Q: What surface does this minibinder cover on its target, methionine synthase?

Target: MDKQELFSRAKEAIVDADESKALGLITEAKNEDFDLLELLLSGFGAGNQEIGERFDKGILSLPELIYAAEVMKSVTNTILELLKAEGENPPTKKGTILLATVAGDVHDIGKGIVASTLKTAGFDVIDLGCEVPVDVILEEAKKHNADIIGTSALLTSTMLEQKKLEKLLTESGEKDSFITMVGGAPCTPRWAKKIGAGGYSEDALEAVKVALELMEQKNKK

Starting binder: RRRAIRRQIESEIEAAPGSSRDFAKAQRRLLAQLRRLLETGEDGFTRDDAIQALLAFLEVANR

A: Mainly a helical face, where the binder's second and third helices lie across hydrophobic residues bordered by charged ones. All structures and binding effects here come from computation, not measurement. Each design mutates the best so far, called the template.

Q: In helix 3, binder Arg47 forms salt bridges with target Asp35 and Glu88 and touches Leu37. Does Arg47→Tyr push affinity up or down?

A: Far down, the prediction says, with no reliable placement of the binder. Neutral tyrosine probably cannot stand in for a positive charge between two acids.

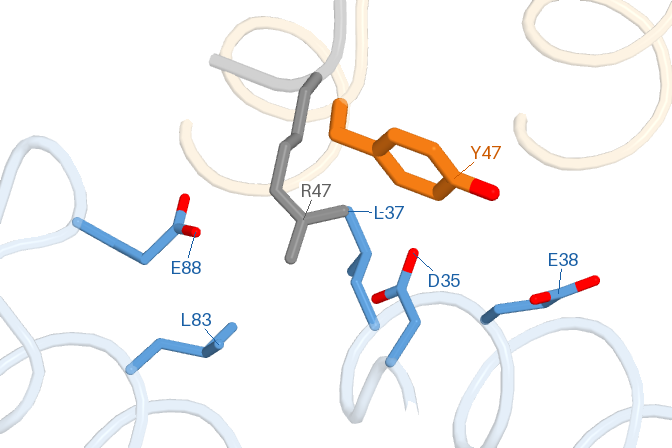
Arg47→Tyr is overlaid on the template's pose, old side chain gray and new orange, with target Asp35, Leu37 and Glu88 in blue. These views use one predicted model apiece and draw its polar contacts as dashes; the discussion ignores those that don't recur across predictions.

Q: Binder Phe23 rests against target Ala69 and Lys73, binder Leu55 meets target Leu80, and binder Ala56 has no regular partner. Could Phe23→Asp, Leu55→Met and Ala56→Leu together cost some grip?

A: Yes, the predicted grip loosens greatly, and the binding arrangement becomes uncertain. Replacing an interface ring with an acid may contribute, but no mutation is isolated.

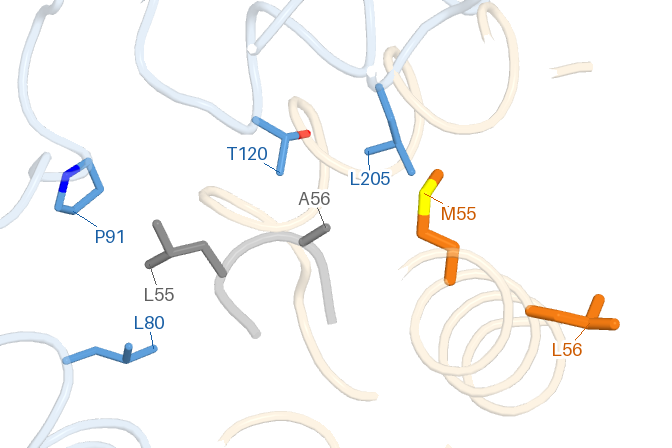
Leu55→Met and Ala56→Leu are overlaid on the template's pose near target Leu80, Pro91 and Thr120.

Q: Up, down or flat: how does Arg47→Asn, at the binder position bridging target Asp35 and Glu88, affect binding?

A: Sharply down, as modelled. Asparagine keeps the contact with target Leu37 but loses both salt bridges, the likely cause. Binder Glu10 also comes near the similarly charged target Asp203.

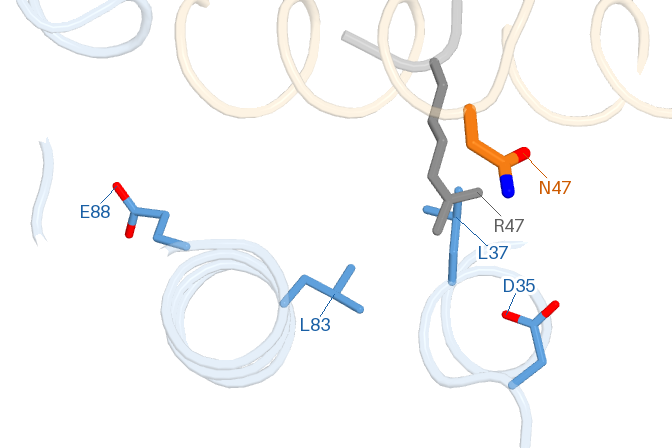
Arg47→Asn appears with target Asp35, Leu37 and Glu88.

Q: What does replacing that same bridging arginine through Arg47→Pro do to complex formation?

A: It is predicted to be strongly disfavoured, with no dependable pose. Proline can disturb a helix, but the missing charge may be explanation enough.

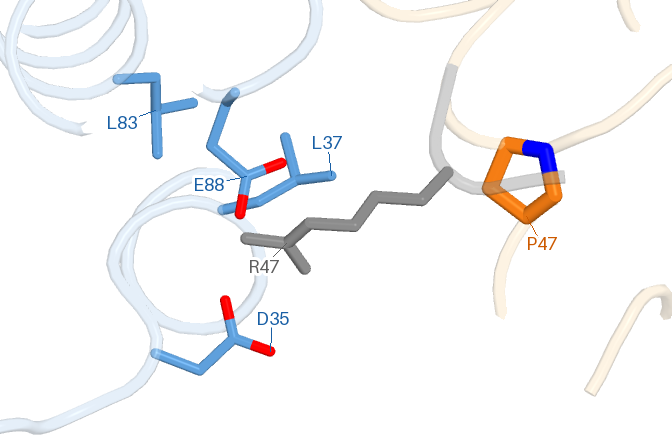
Arg47→Pro is overlaid on the template's pose near target Asp35, Leu37 and Glu88.

Q: In helix 2, binder Gln27 hydrogen-bonds to the backbone of target Ala69 and Lys73 and touches Met72. With Gln27→Ile, is the complex more or less stable?

A: Much less stable, by prediction. Isoleucine only grazes target Asn48, and neighbouring contacts rearrange. Its side chain cannot form hydrogen bonds, which probably removes an anchor.

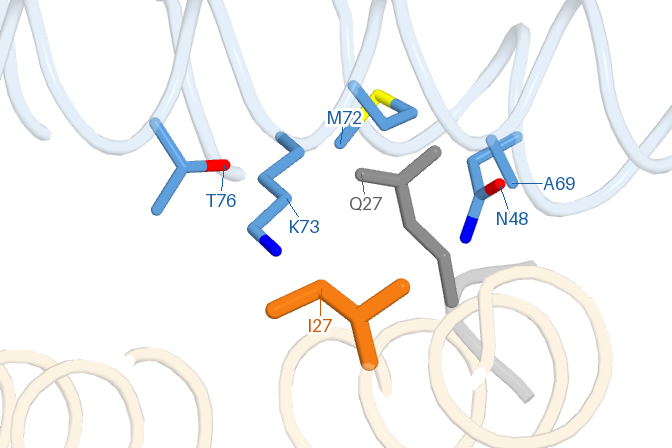
Gln27→Ile appears with target Asn48, Ala69, Met72 and Lys73.

Q: Is binding preserved, improved or reduced when Arg47→Met replaces the partner of target Asp35, Leu37 and Glu88?

A: Predicted binding is greatly reduced, and no trustworthy pose emerges. Methionine is long and flexible like arginine, suggesting that reach without charge is insufficient.

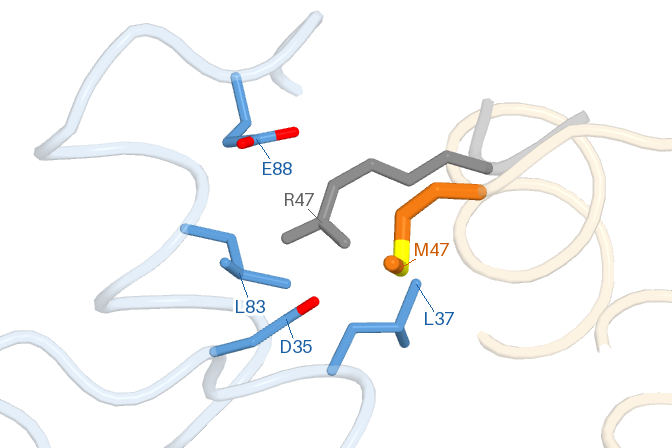
Arg47→Met is overlaid on the template's pose near target Asp35, Leu37 and Glu88.

Q: Binder Leu31 and Leu55 contact target Met72 and Leu80 respectively, while binder Gln52 brushes target Val208. Which way do Leu31→Phe, Gln52→Phe and Leu55→Glu push affinity?

A: Steeply down in the prediction, leaving the binder's position unclear. Crowding at Met72 or charge beside Leu80 could be responsible; the effects cannot be separated.

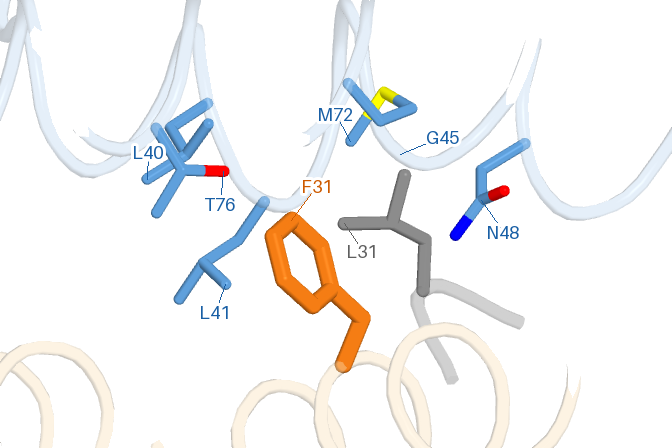
Leu31→Phe appears with target Leu41, Met72 and Thr76.

Q: Binder Arg21, early in helix 2, lies against target Phe55 and Leu62. Could Arg21→Glu cost some grip?

A: No, the predicted grip tightens, and this design becomes the template. Glutamate touches the same two residues, while the pose shifts and binder Arg28 loses target Gln49. These contacts don't explain the gain.

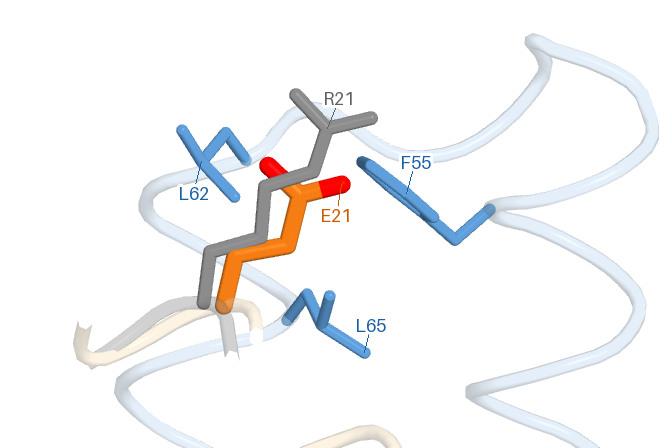
Arg21→Glu appears with target Phe55 and Leu62, the old binder overlaid on the new pose.

Q: Up, down or flat for Leu55→Ala, which shortens a helix 3 side chain touching target Leu80?

A: Roughly flat, as computed, so the template stays. Alanine meets target Thr120 instead, and helix 1 gains contacts with target Ile113 and Asp203, perhaps compensating.

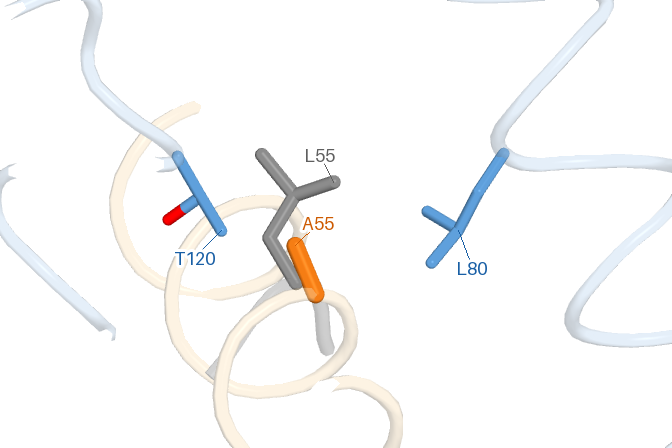
Leu55→Ala appears with target Leu80 and Thr120, the old binder overlaid on the new pose.

Q: Binder Asp48 touches target Pro90 near the like-charged Glu88, and binder Ile51 nestles among target Leu37, Leu83, Glu88 and Pro90. How do Asp48→Phe and Ile51→Val, plus Leu55→Ile beside target Leu80, affect complex formation?

A: It is predicted to be disfavoured. In a shifted pose, the phenylalanine reaches target Val208, and the new isoleucine meets target Leu80, Lys84 and Thr120. Valine only skims target Leu37, Leu80 and Leu83, so looser packing is one possible cause.

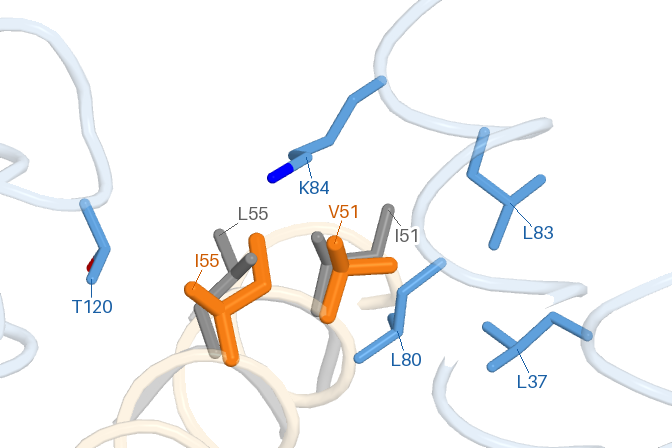
Ile51→Val and Leu55→Ile appear with target Leu37, Leu80 and Leu83, the old binder overlaid on the new pose.

Q: Binder Ala24, in helix 2, sits against target Leu65. Is the complex more or less stable with Ala24→Leu?

A: Less stable, as modelled. Leucine adds contacts with target Asn48, Ala69 and Met72, but the binder shifts and its Gln27 loses the hydrogen bond to target Ala69. The extra bulk seems to displace the helix.

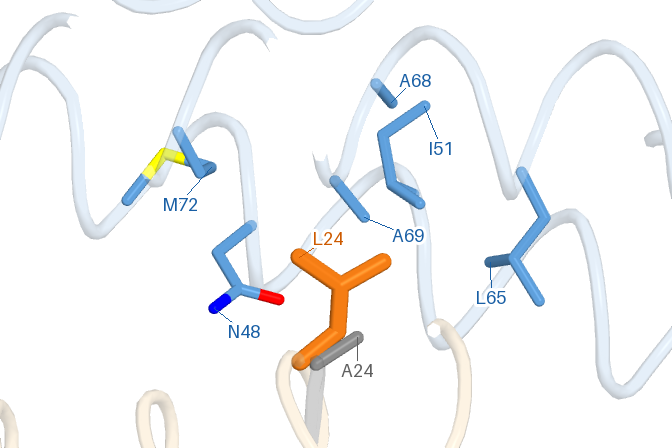
Ala24→Leu appears with target Asn48, Leu65 and Ala69, the old binder overlaid on the new pose.

Q: Binder Ala15 lacks a steady partner, and binder Ala61 grazes target Lys73. Is binding preserved, improved or reduced by Ala15→Tyr and Ala61→Ile, with Ala24→Trp beside target Leu65?

A: Greatly reduced, by prediction, with no convincing pose. Tryptophan may overcrowd position 24, though the other mutations could contribute.

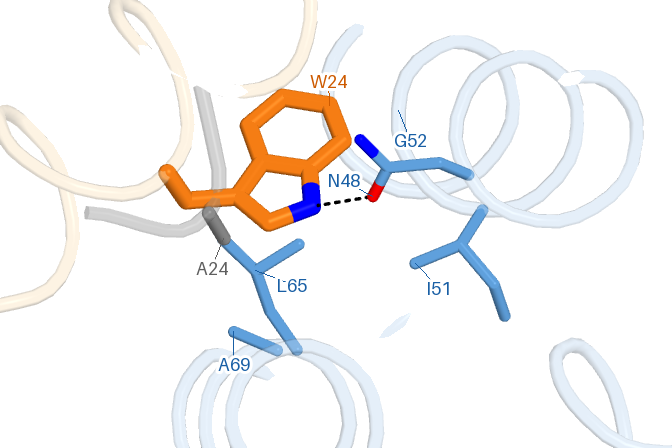
Ala24→Trp appears with target Asn48, Leu65 and Ala69.

Q: Binder Glu14 makes no lasting contact, binder Leu31 touches target Met72, and the template's Gln52 hydrogen-bonds to target Pro91's backbone. Do Glu14→Ala, Leu31→Ile and Gln52→Arg push affinity up or down?

A: Neither, it seems from the prediction, so none is kept. The pose shifts, the alanine stays unpartnered, and isoleucine touches target Leu41 and Met72. Arginine meets target Pro90 but nears the positive Lys94, possibly offsetting any gain.

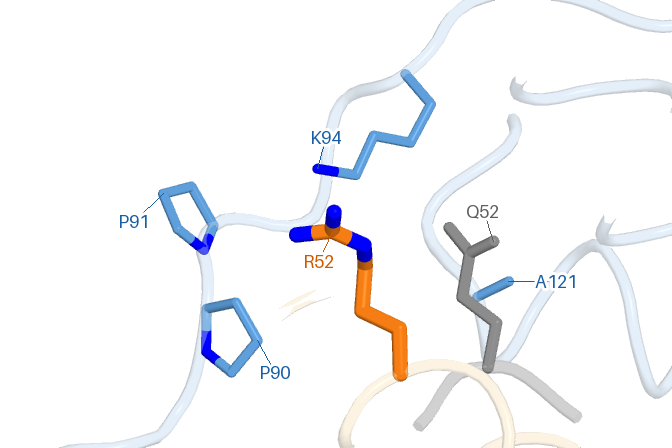
Gln52→Arg appears with target Pro90, Pro91 and Lys94, the old binder overlaid on the new pose.

Q: Binder Arg28, in helix 2, hydrogen-bonds to target Gly52's backbone and pairs with Asp56. Could Arg28→Lys cost some grip?

A: No, the expected grip stays about the same, and the template is unchanged. In a shifted pose, lysine loses the hydrogen bond but touches target Gln49 and Gly52 and keeps the salt bridge, which may suffice.

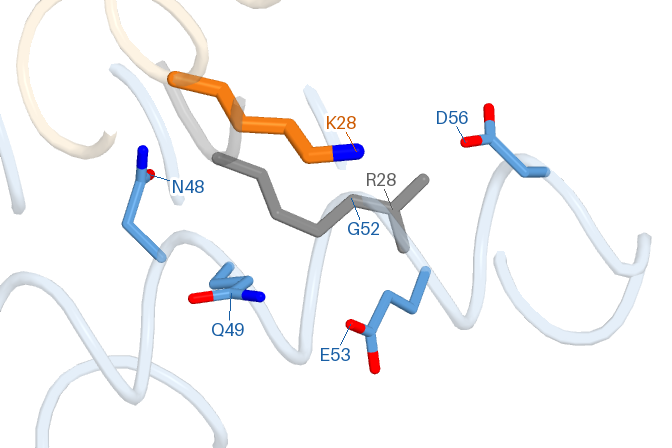
Arg28→Lys appears with target Gln49, Gly52 and Asp56.

Q: Binder Gln33 and Ala56 have no consistent target contacts, while Gln52 bonds to target Pro91. Up, down or flat for Gln33→Leu, Gln52→Arg and Ala56→Val?

A: Up, as predicted, making this the template. The pose shifts, arginine keeps the Pro91 backbone bond while touching target Pro90 and Thr92, and valine also reaches Thr92. Leucine finds no steady partner. Fuller coverage of this loop may help, but no single mutation earns the credit.

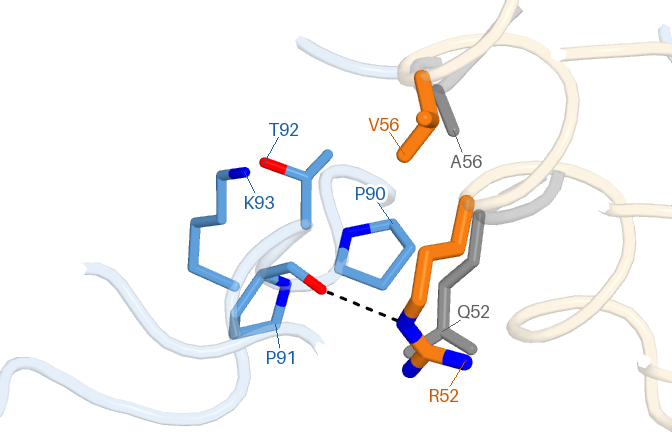
Gln52→Arg and Ala56→Val appear with target Pro90, Pro91 and Thr92.

Q: Which design is best overall?

A: The one carrying Arg21→Glu, Gln33→Leu, Gln52→Arg and Ala56→Val, predicted to bind far better than the start.

Final binder: RRRAIRRQIESEIEAAPGSSEDFAKAQRRLLALLRRLLETGEDGFTRDDAIRALLVFLEVANR

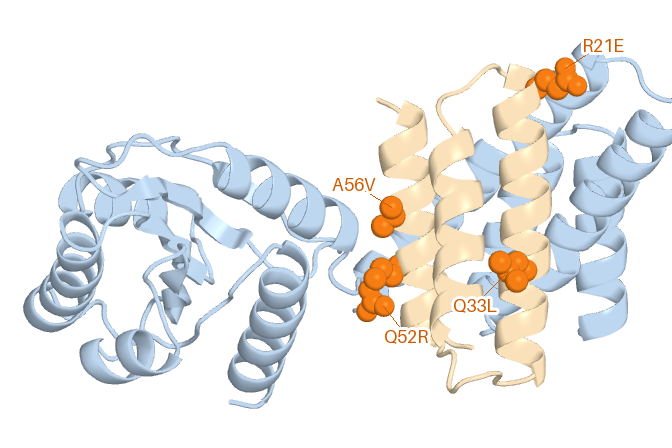
The final complex shows the target in pale blue, the binder in pale orange and mutated side chains as orange spheres.

Q: What does this target want from a binder?

A: The predictions favour binder Arg47 between target Asp35 and Glu88, binder Gln27 bonding to the target's backbone, and a small residue at binder position 24. They prefer glutamate to arginine at 21, and accept arginine or lysine at 28 and leucine or alanine at 55.

Less certainly, since these positions change only in groups, they favour binder Ile51 filling its pocket and binder Arg52 and Val56 along the target's Pro90–Thr92 loop. They argue against neutral residues at 47, losing the hydrogen bonds at 27, and bulk at 24.